Mutations in a minibinder against a Bordetella hinzii LysR family transcriptional regulator

Target sequence, possibly a single domain of the regulator: MNRNLSLRHFRAFVAVAKTGSFTVAAKDLFLTQSALTATIQQFEEEIGFKLFDRSTRRVNLTAEAERFEAQAEHILRQFGLAPLLRTDQMA

Starting binder sequence: SPLPPEEAPRSSPVDRALARLERLMRQRRRARREARRELAAAGISLSPEELEALAERITDRVFERLRAAGLQPEEHADQVRRLIREEVARA

This is the structural model for those sequences.
């Protein structure tokens, strides 16, 4: 179905992971919360593993997602995309 | 011949997803650099910042066309180069 990965999927994931909040990440990306949720769900379908734990009400990364987040951000930064992922809370 | 270990993940879907992201970013960077060279060869005189922005837009369009055609960039290097030249000519 969706055989090609898109940068918007990686941007959405990293934004949620860094902020810990779908609400904050959606605002940072100028998206509705429902659009961000759909983008994350599409990404999980594409890569074949879950990024966030659905068994709690808090935004928790899966163990796979924790490793993925750090390396994905590093990769994006090395190719000049870190500014596109920055918020005012840059670390 | 043996291949680099990073291209042959042993167990983790995360490693495979990271490898896919890194490969995508490397291919995009190569295409962007080639687009810059083709723009210069075409005699397009722009500031360095404008040239970089145009090369990025060309790269986005090329990857959109590849995605629409269901083609993986790493398997179709000649076609990627052809698409870059087409987009530069239209610029």
């Amino acid at each position: 179905m969706n055989r090609n990965l898109s940068l918007r999927h990686f941007r959405a994931f990293v934004a949620v992971a860094k902020t810990g909040s779908f609400t904050v990440a959606a605002k940072d990306l100028f998206l509705t919360q429902s659009a961000l949720t759909a983008t994350i769900q599409q990404f999980e379908e594409e890569i074949g593993f879950k990024l966030f734990d659905r068994s709690t009400r808090r935004v928790n990364l899966t163990a796979e997602a924790e490793r993925f987040e750090a390396q994905a951000e590093h990769i994006l930064r090395q190719f000049g995309l870190a500014p596109l992922l920055r918020t005012d809370q840059m670390a | 011949s043996p291949l680099p270990p990073e291209e042959a993940p042993r167990s983790s879907p995360v490693d495979r997803a990271l490898a896919r992201l890194e490969r995508l970013m490397r291919q995009r960077r190569r295409a962007r650099r080639e687009a810059r060279r083709e723009l210069a060869a075409a005699g397009i005189s722009l500031s360095p910042e404008e040239l970089e922005a145009l090369a990025e837009r060309i790269t986005d369009r090329v990857f959109e066309r590849l995605r629409a055609a269901g083609l993986q960039p790493e398997e179709h290097a000649d076609q990627v180069r052809r698409l870059i030249r087409e987009e530069v000519a239209r610029a």

The site on this LysR family regulator was largely hydrophobic. The first helix of the 91-residue binder lay across it, running from target Phe49 and Phe68, past Phe10, Ala72 and Ile75, to Leu7, Leu76 and Phe79. All structures and binding effects described here were computed, and experiments might show something different. Each mutant was made from and compared with the current lead, initially the starting design.

The V14M mutation was predicted to impair binding and was discarded. Binder Val14, early in the first helix, had rested against target Phe49, Glu64 and Phe68. Methionine kept both aromatic contacts, left Glu64 and reached target Phe13 and Phe43, which suggested that a longer reach into this aromatic cluster did not make a better fit.

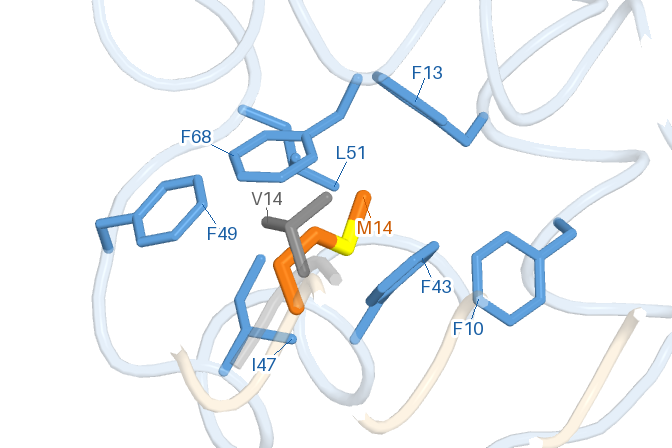
V14M, with the old binder laid onto the new pose, showing the old side chain in gray, the new one in orange and target residues, including Phe13, Phe43, Phe49 and Phe68, in blue. These views use one predicted model apiece and draw its polar contacts as dashes; the text goes by what most predictions agree on, which may be fewer bonds.

R29H left predicted binding about the same and was not retained. Further along the first helix, histidine lay against target Phe79 as arginine had, and binder Leu24 picked up a contact with target Leu5. Either side chain apparently could cover the phenyl ring.

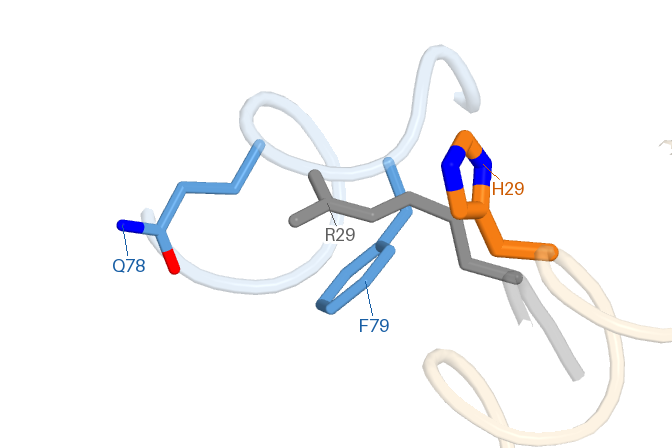
R29H beside target Gln78 and Phe79.

No appreciable change was predicted for R67L, in the second helix. Binder Arg67 had no stable partner on the target, whereas leucine touched target Asn4. Binder Arg20 also gained a salt bridge and a backbone hydrogen bond to target Glu46, and binder Val14 met the target's own Arg67. These additions brought no evident advantage, and the current lead stood.

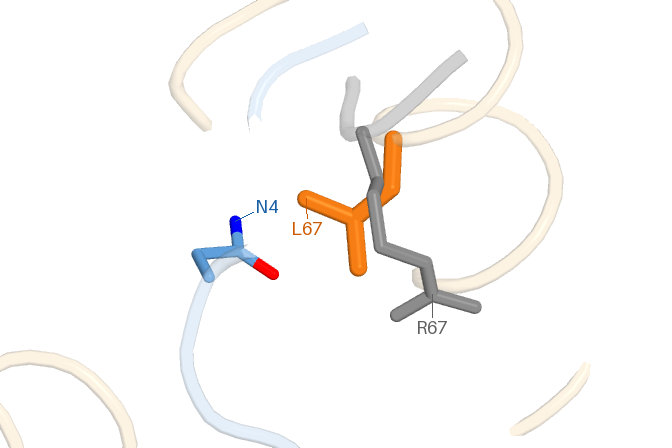
R67L beside target Asn4.

The L18V mutant was expected to bind about as well as the current lead and was set aside. Binder Leu18, in the first helix, had contacted target Phe68, Gln71, Ala72 and Ile75. The shorter valine reached only Phe68 and Gln71, so a smaller hydrophobic residue seemed sufficient here.

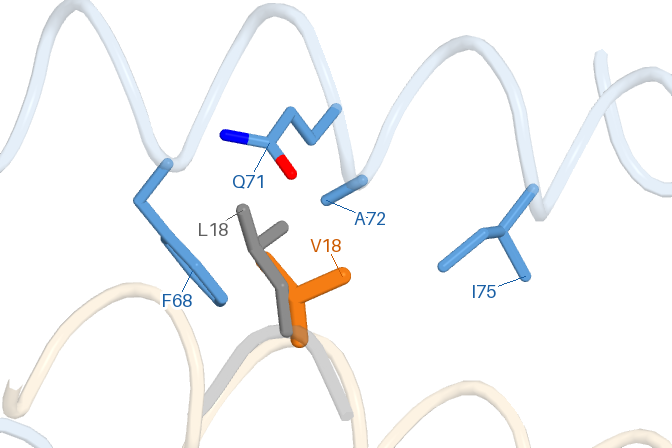
L18V with target Phe68, Gln71, Ala72 and Ile75.

At the same position, L18K was predicted to impair binding severely and was rejected. The mutant could not be placed reliably on the target, leaving its contacts unknown. Since leucine and valine both served, the likely cause was the cost of burying a charged amine against a mostly nonpolar patch.

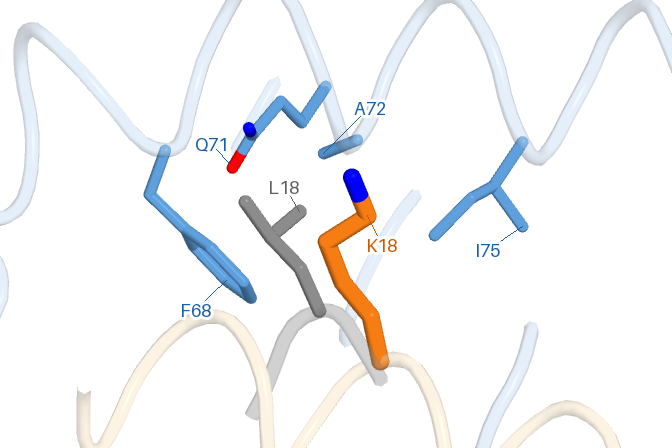
L18K with target Phe68, Gln71, Ala72 and Ile75.

V14P and R67H, introduced together, were predicted to improve binding, and the double mutant became the current lead. Binder Pro14 kept only target Phe49 from among valine's partners. Binder His67 met target Ser6, where arginine had made no lasting contact, and binder Glu64 formed a salt bridge with target Arg8. Proline is compact and often suits the start of a helix, while histidine may have suited the target's polar N-terminal segment. Neither mutation was tested alone, so neither could be given the credit.

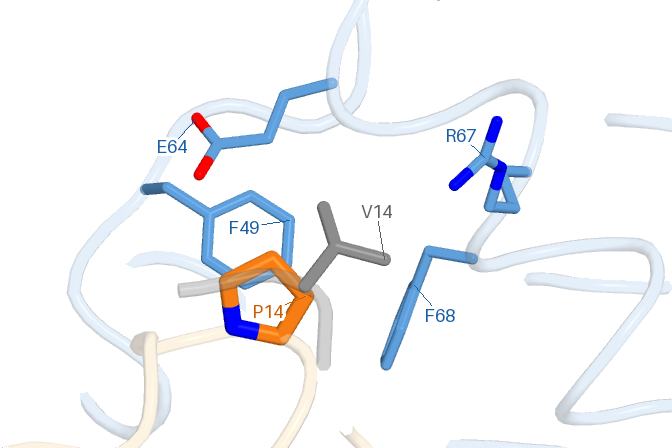
V14P with target Phe49, Glu64, Arg67 and Phe68.

P2N made little difference to predicted binding and was not kept. Neither proline nor asparagine at this position in the binder's N-terminal loop made a persistent contact with the target.

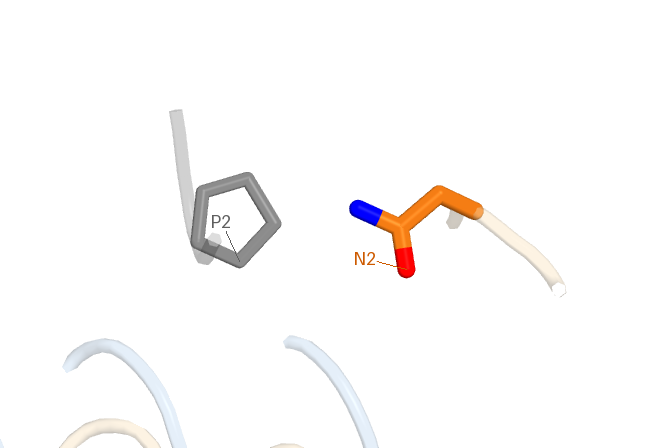
P2N, with the old binder laid onto the new pose and no target residue near enough to draw.

For R16Q, in the first helix, the prediction was essentially unchanged, as was the current lead. Both arginine and glutamine only grazed target Asn2, while binder Leu24 gained a contact with target Leu7. The positive charge at position 16 therefore appeared dispensable.

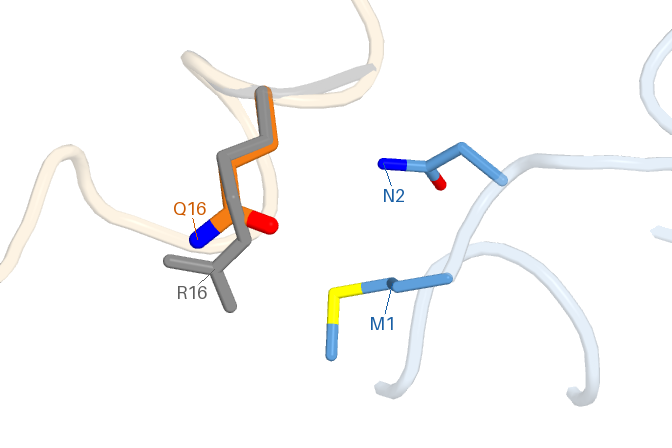
R16Q near target Met1 and Asn2.

L21Y was predicted to impair binding greatly and was dropped. Binder Leu21 sat at the centre of the interface, against target Phe10, Ala72, Ile75 and Leu76. Tyrosine kept these partners and added target Leu5. New contacts appeared elsewhere, including a salt bridge from binder Arg20 to target Glu46, but binder Leu18, Glu64 and His67 parted from target Ile75, Arg8 and Ser6, respectively. The bulky ring and its hydroxyl probably fitted this hydrophobic pocket poorly and shifted the surrounding interface.

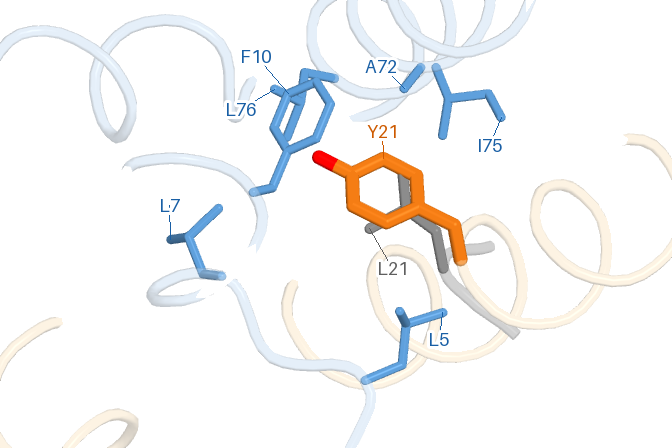
L21Y among target Leu5, Leu7, Phe10, Ala72, Ile75 and Leu76.

With R29Y, predicted binding was impaired, so arginine stayed. Tyrosine still contacted target Phe79, but the salt bridge between binder Glu64 and target Arg8 disappeared. That distant loss may have contributed; the local contact did not explain why histidine was tolerated and tyrosine was not.

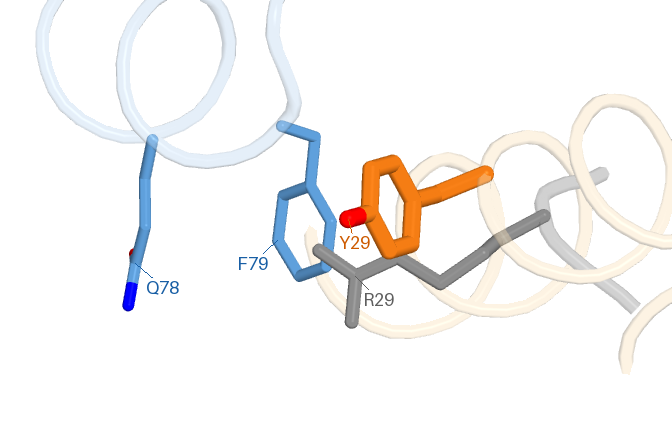
R29Y beside target Gln78 and Phe79.

The P2R mutation was predicted to impair binding and was not adopted. Like proline and asparagine, arginine in this binder loop had no steady partner on the target, so the contacts offered no explanation.

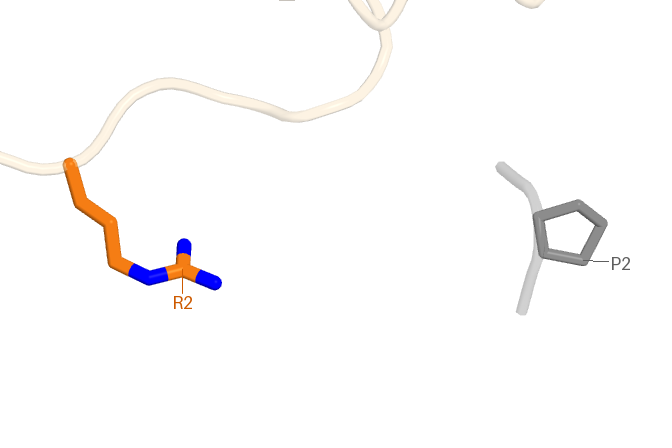
P2R, with the old binder laid onto the new pose and no target residue within drawing range.

E75Y impaired modelled binding and was discarded. Glu75, in a binder loop, had formed a salt bridge with target Arg3, whereas the neutral tyrosine found no stable partner. The bridge from binder Glu64 to target Arg8 was also lost. Binder Arg20 paired with target Glu46, and binder Glu22 and Leu24 met target Ile75 and Leu7, but these gains apparently did not make up for the charge pairs lost near the target's N-terminus.

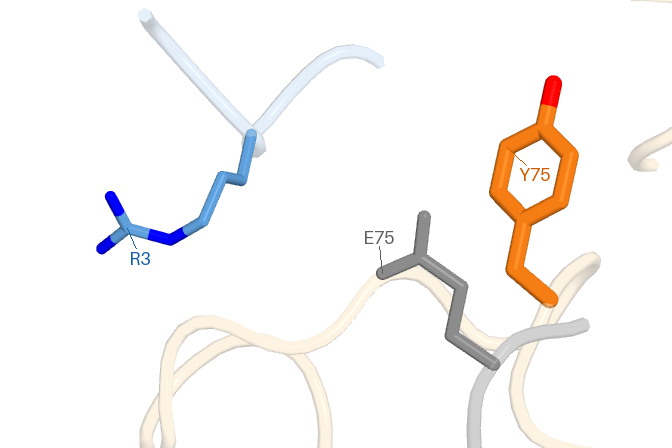
E75Y near target Arg3.

R16T was predicted to impair binding sharply and was rejected. Arginine had only brushed target Asn2, yet the threonine mutant gave no dependable model of the complex. Because glutamine was tolerated, loss of charge was an unlikely cause. Threonine, which is branched at its beta carbon and favors helices less than either, may instead have disturbed this part of the binding helix.

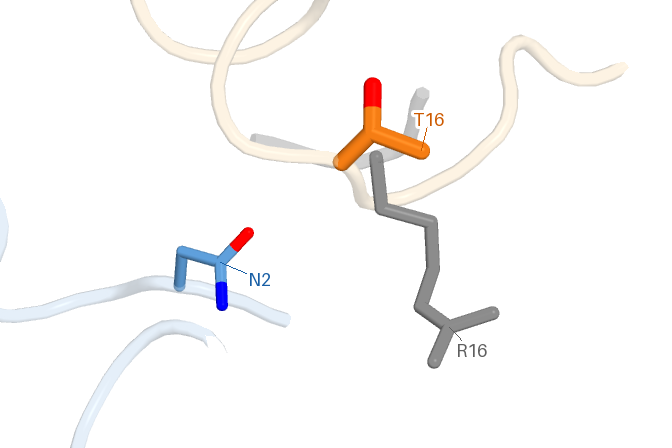
R16T near target Asn2, with the mutant laid onto the earlier design's pose.

M25A was predicted to improve binding and was carried into the current lead. Binder Met25, in the first helix, had contacted target Leu76, Phe79 and Leu81; alanine touched only Phe79. Binder Ala17 and Leu24 gained contacts with target Phe10 and Leu7, respectively, although binder His67 left target Ser6. A small, helix-favoring residue may have let the helix settle more closely onto the site.

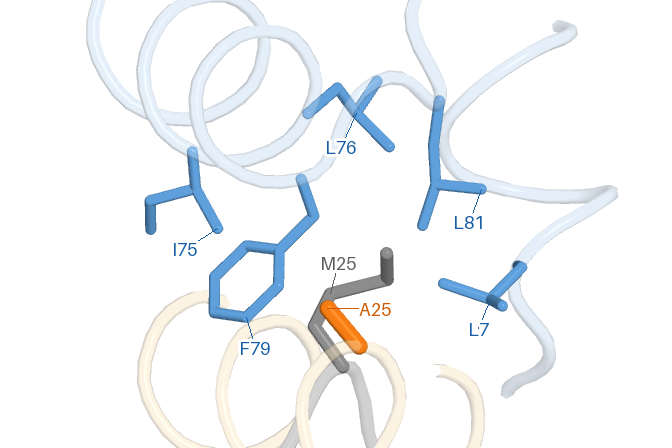
M25A with target Leu7, Ile75, Leu76, Phe79 and Leu81.

A77P, in the binder's third helix, improved predicted binding, and this mutant became the current lead. Neither alanine nor proline made a lasting contact with the target, so the contacts did not account for the gain. Proline might have stiffened the backbone next to the loop bearing binder Glu75, but this remained conjecture.

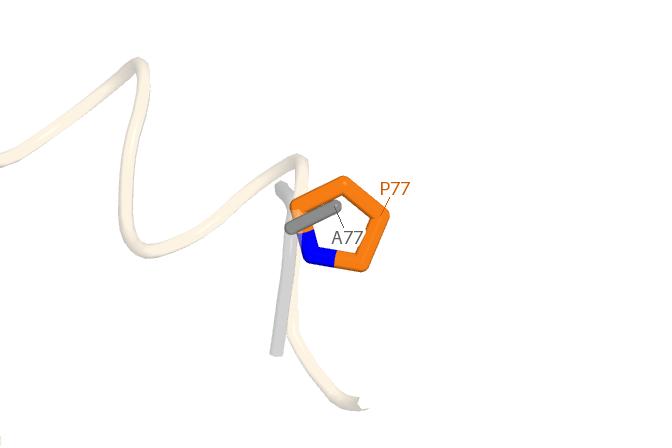
A77P, with no target residue close enough to draw.

The reversion A25M was predicted to impair binding, and alanine was retained. Methionine again reached target Leu76 and Leu81 as well as Phe79, alanine's only partner. The preference for the smaller residue thus held both with and without binder Pro77, despite methionine's wider contacts.

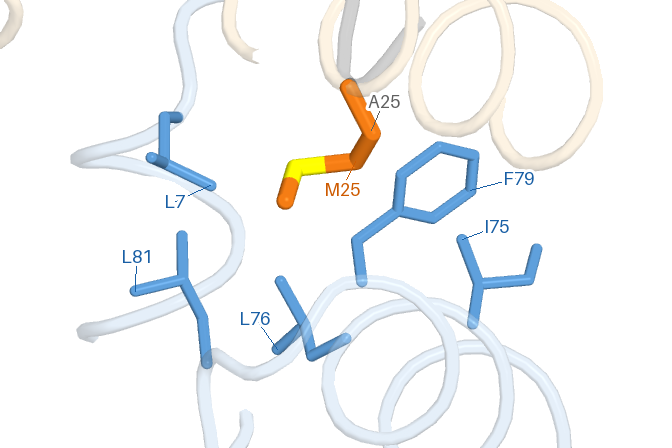
A25M with target Leu7, Ile75, Leu76, Phe79 and Leu81.

The best design overall carried V14P, M25A, R67H and A77P, and was predicted to bind far better than the starting design, with a confidently modelled interface.

Final binder sequence: SPLPPEEAPRSSPPDRALARLERLARQRRRARREARRELAAAGISLSPEELEALAERITDRVFERLHAAGLQPEEHPDQVRRLIREEVARA

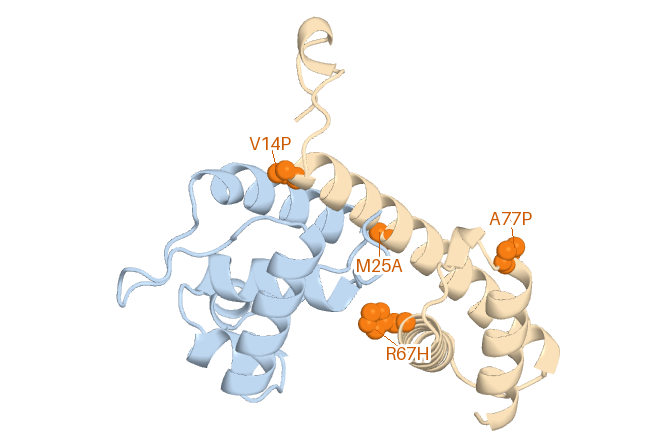
The whole final complex, with the target in pale blue, the binder in pale orange and the side chains that differ from the start as orange spheres.

Taken together, the predictions favored a binder helix presenting compact, nonpolar side chains to the target's hydrophobic surface. Binder Pro13 and Pro14 covered target Phe49, while binder Ala17, Leu18 and Leu21 formed the core against target Phe10, Ile47, Phe68, Ala72, Ile75 and Leu76. Position 18 accepted leucine or valine, position 21 preferred leucine to tyrosine, and position 25 preferred alanine to methionine. Further along, binder Leu24 and Arg28 met target Leu7, and binder Arg26 and Arg29 met target Phe79, with histidine also tolerated at 29.

At the target's polar N-terminus, the predictions favored an acidic residue at binder position 75 opposite target Arg3, whose backbone also formed a hydrogen bond with binder Gln72. Binder His67, beside target Asn4 and Ser6 in the final model, was supported only jointly with Pro14, and Pro77 helped without a steady target contact. The changes to avoid, by these predictions, were above all lysine at 18, tyrosine at 21 and threonine at 16, followed by methionine at 14 or 25, tyrosine at 29 or 75, and arginine at 2.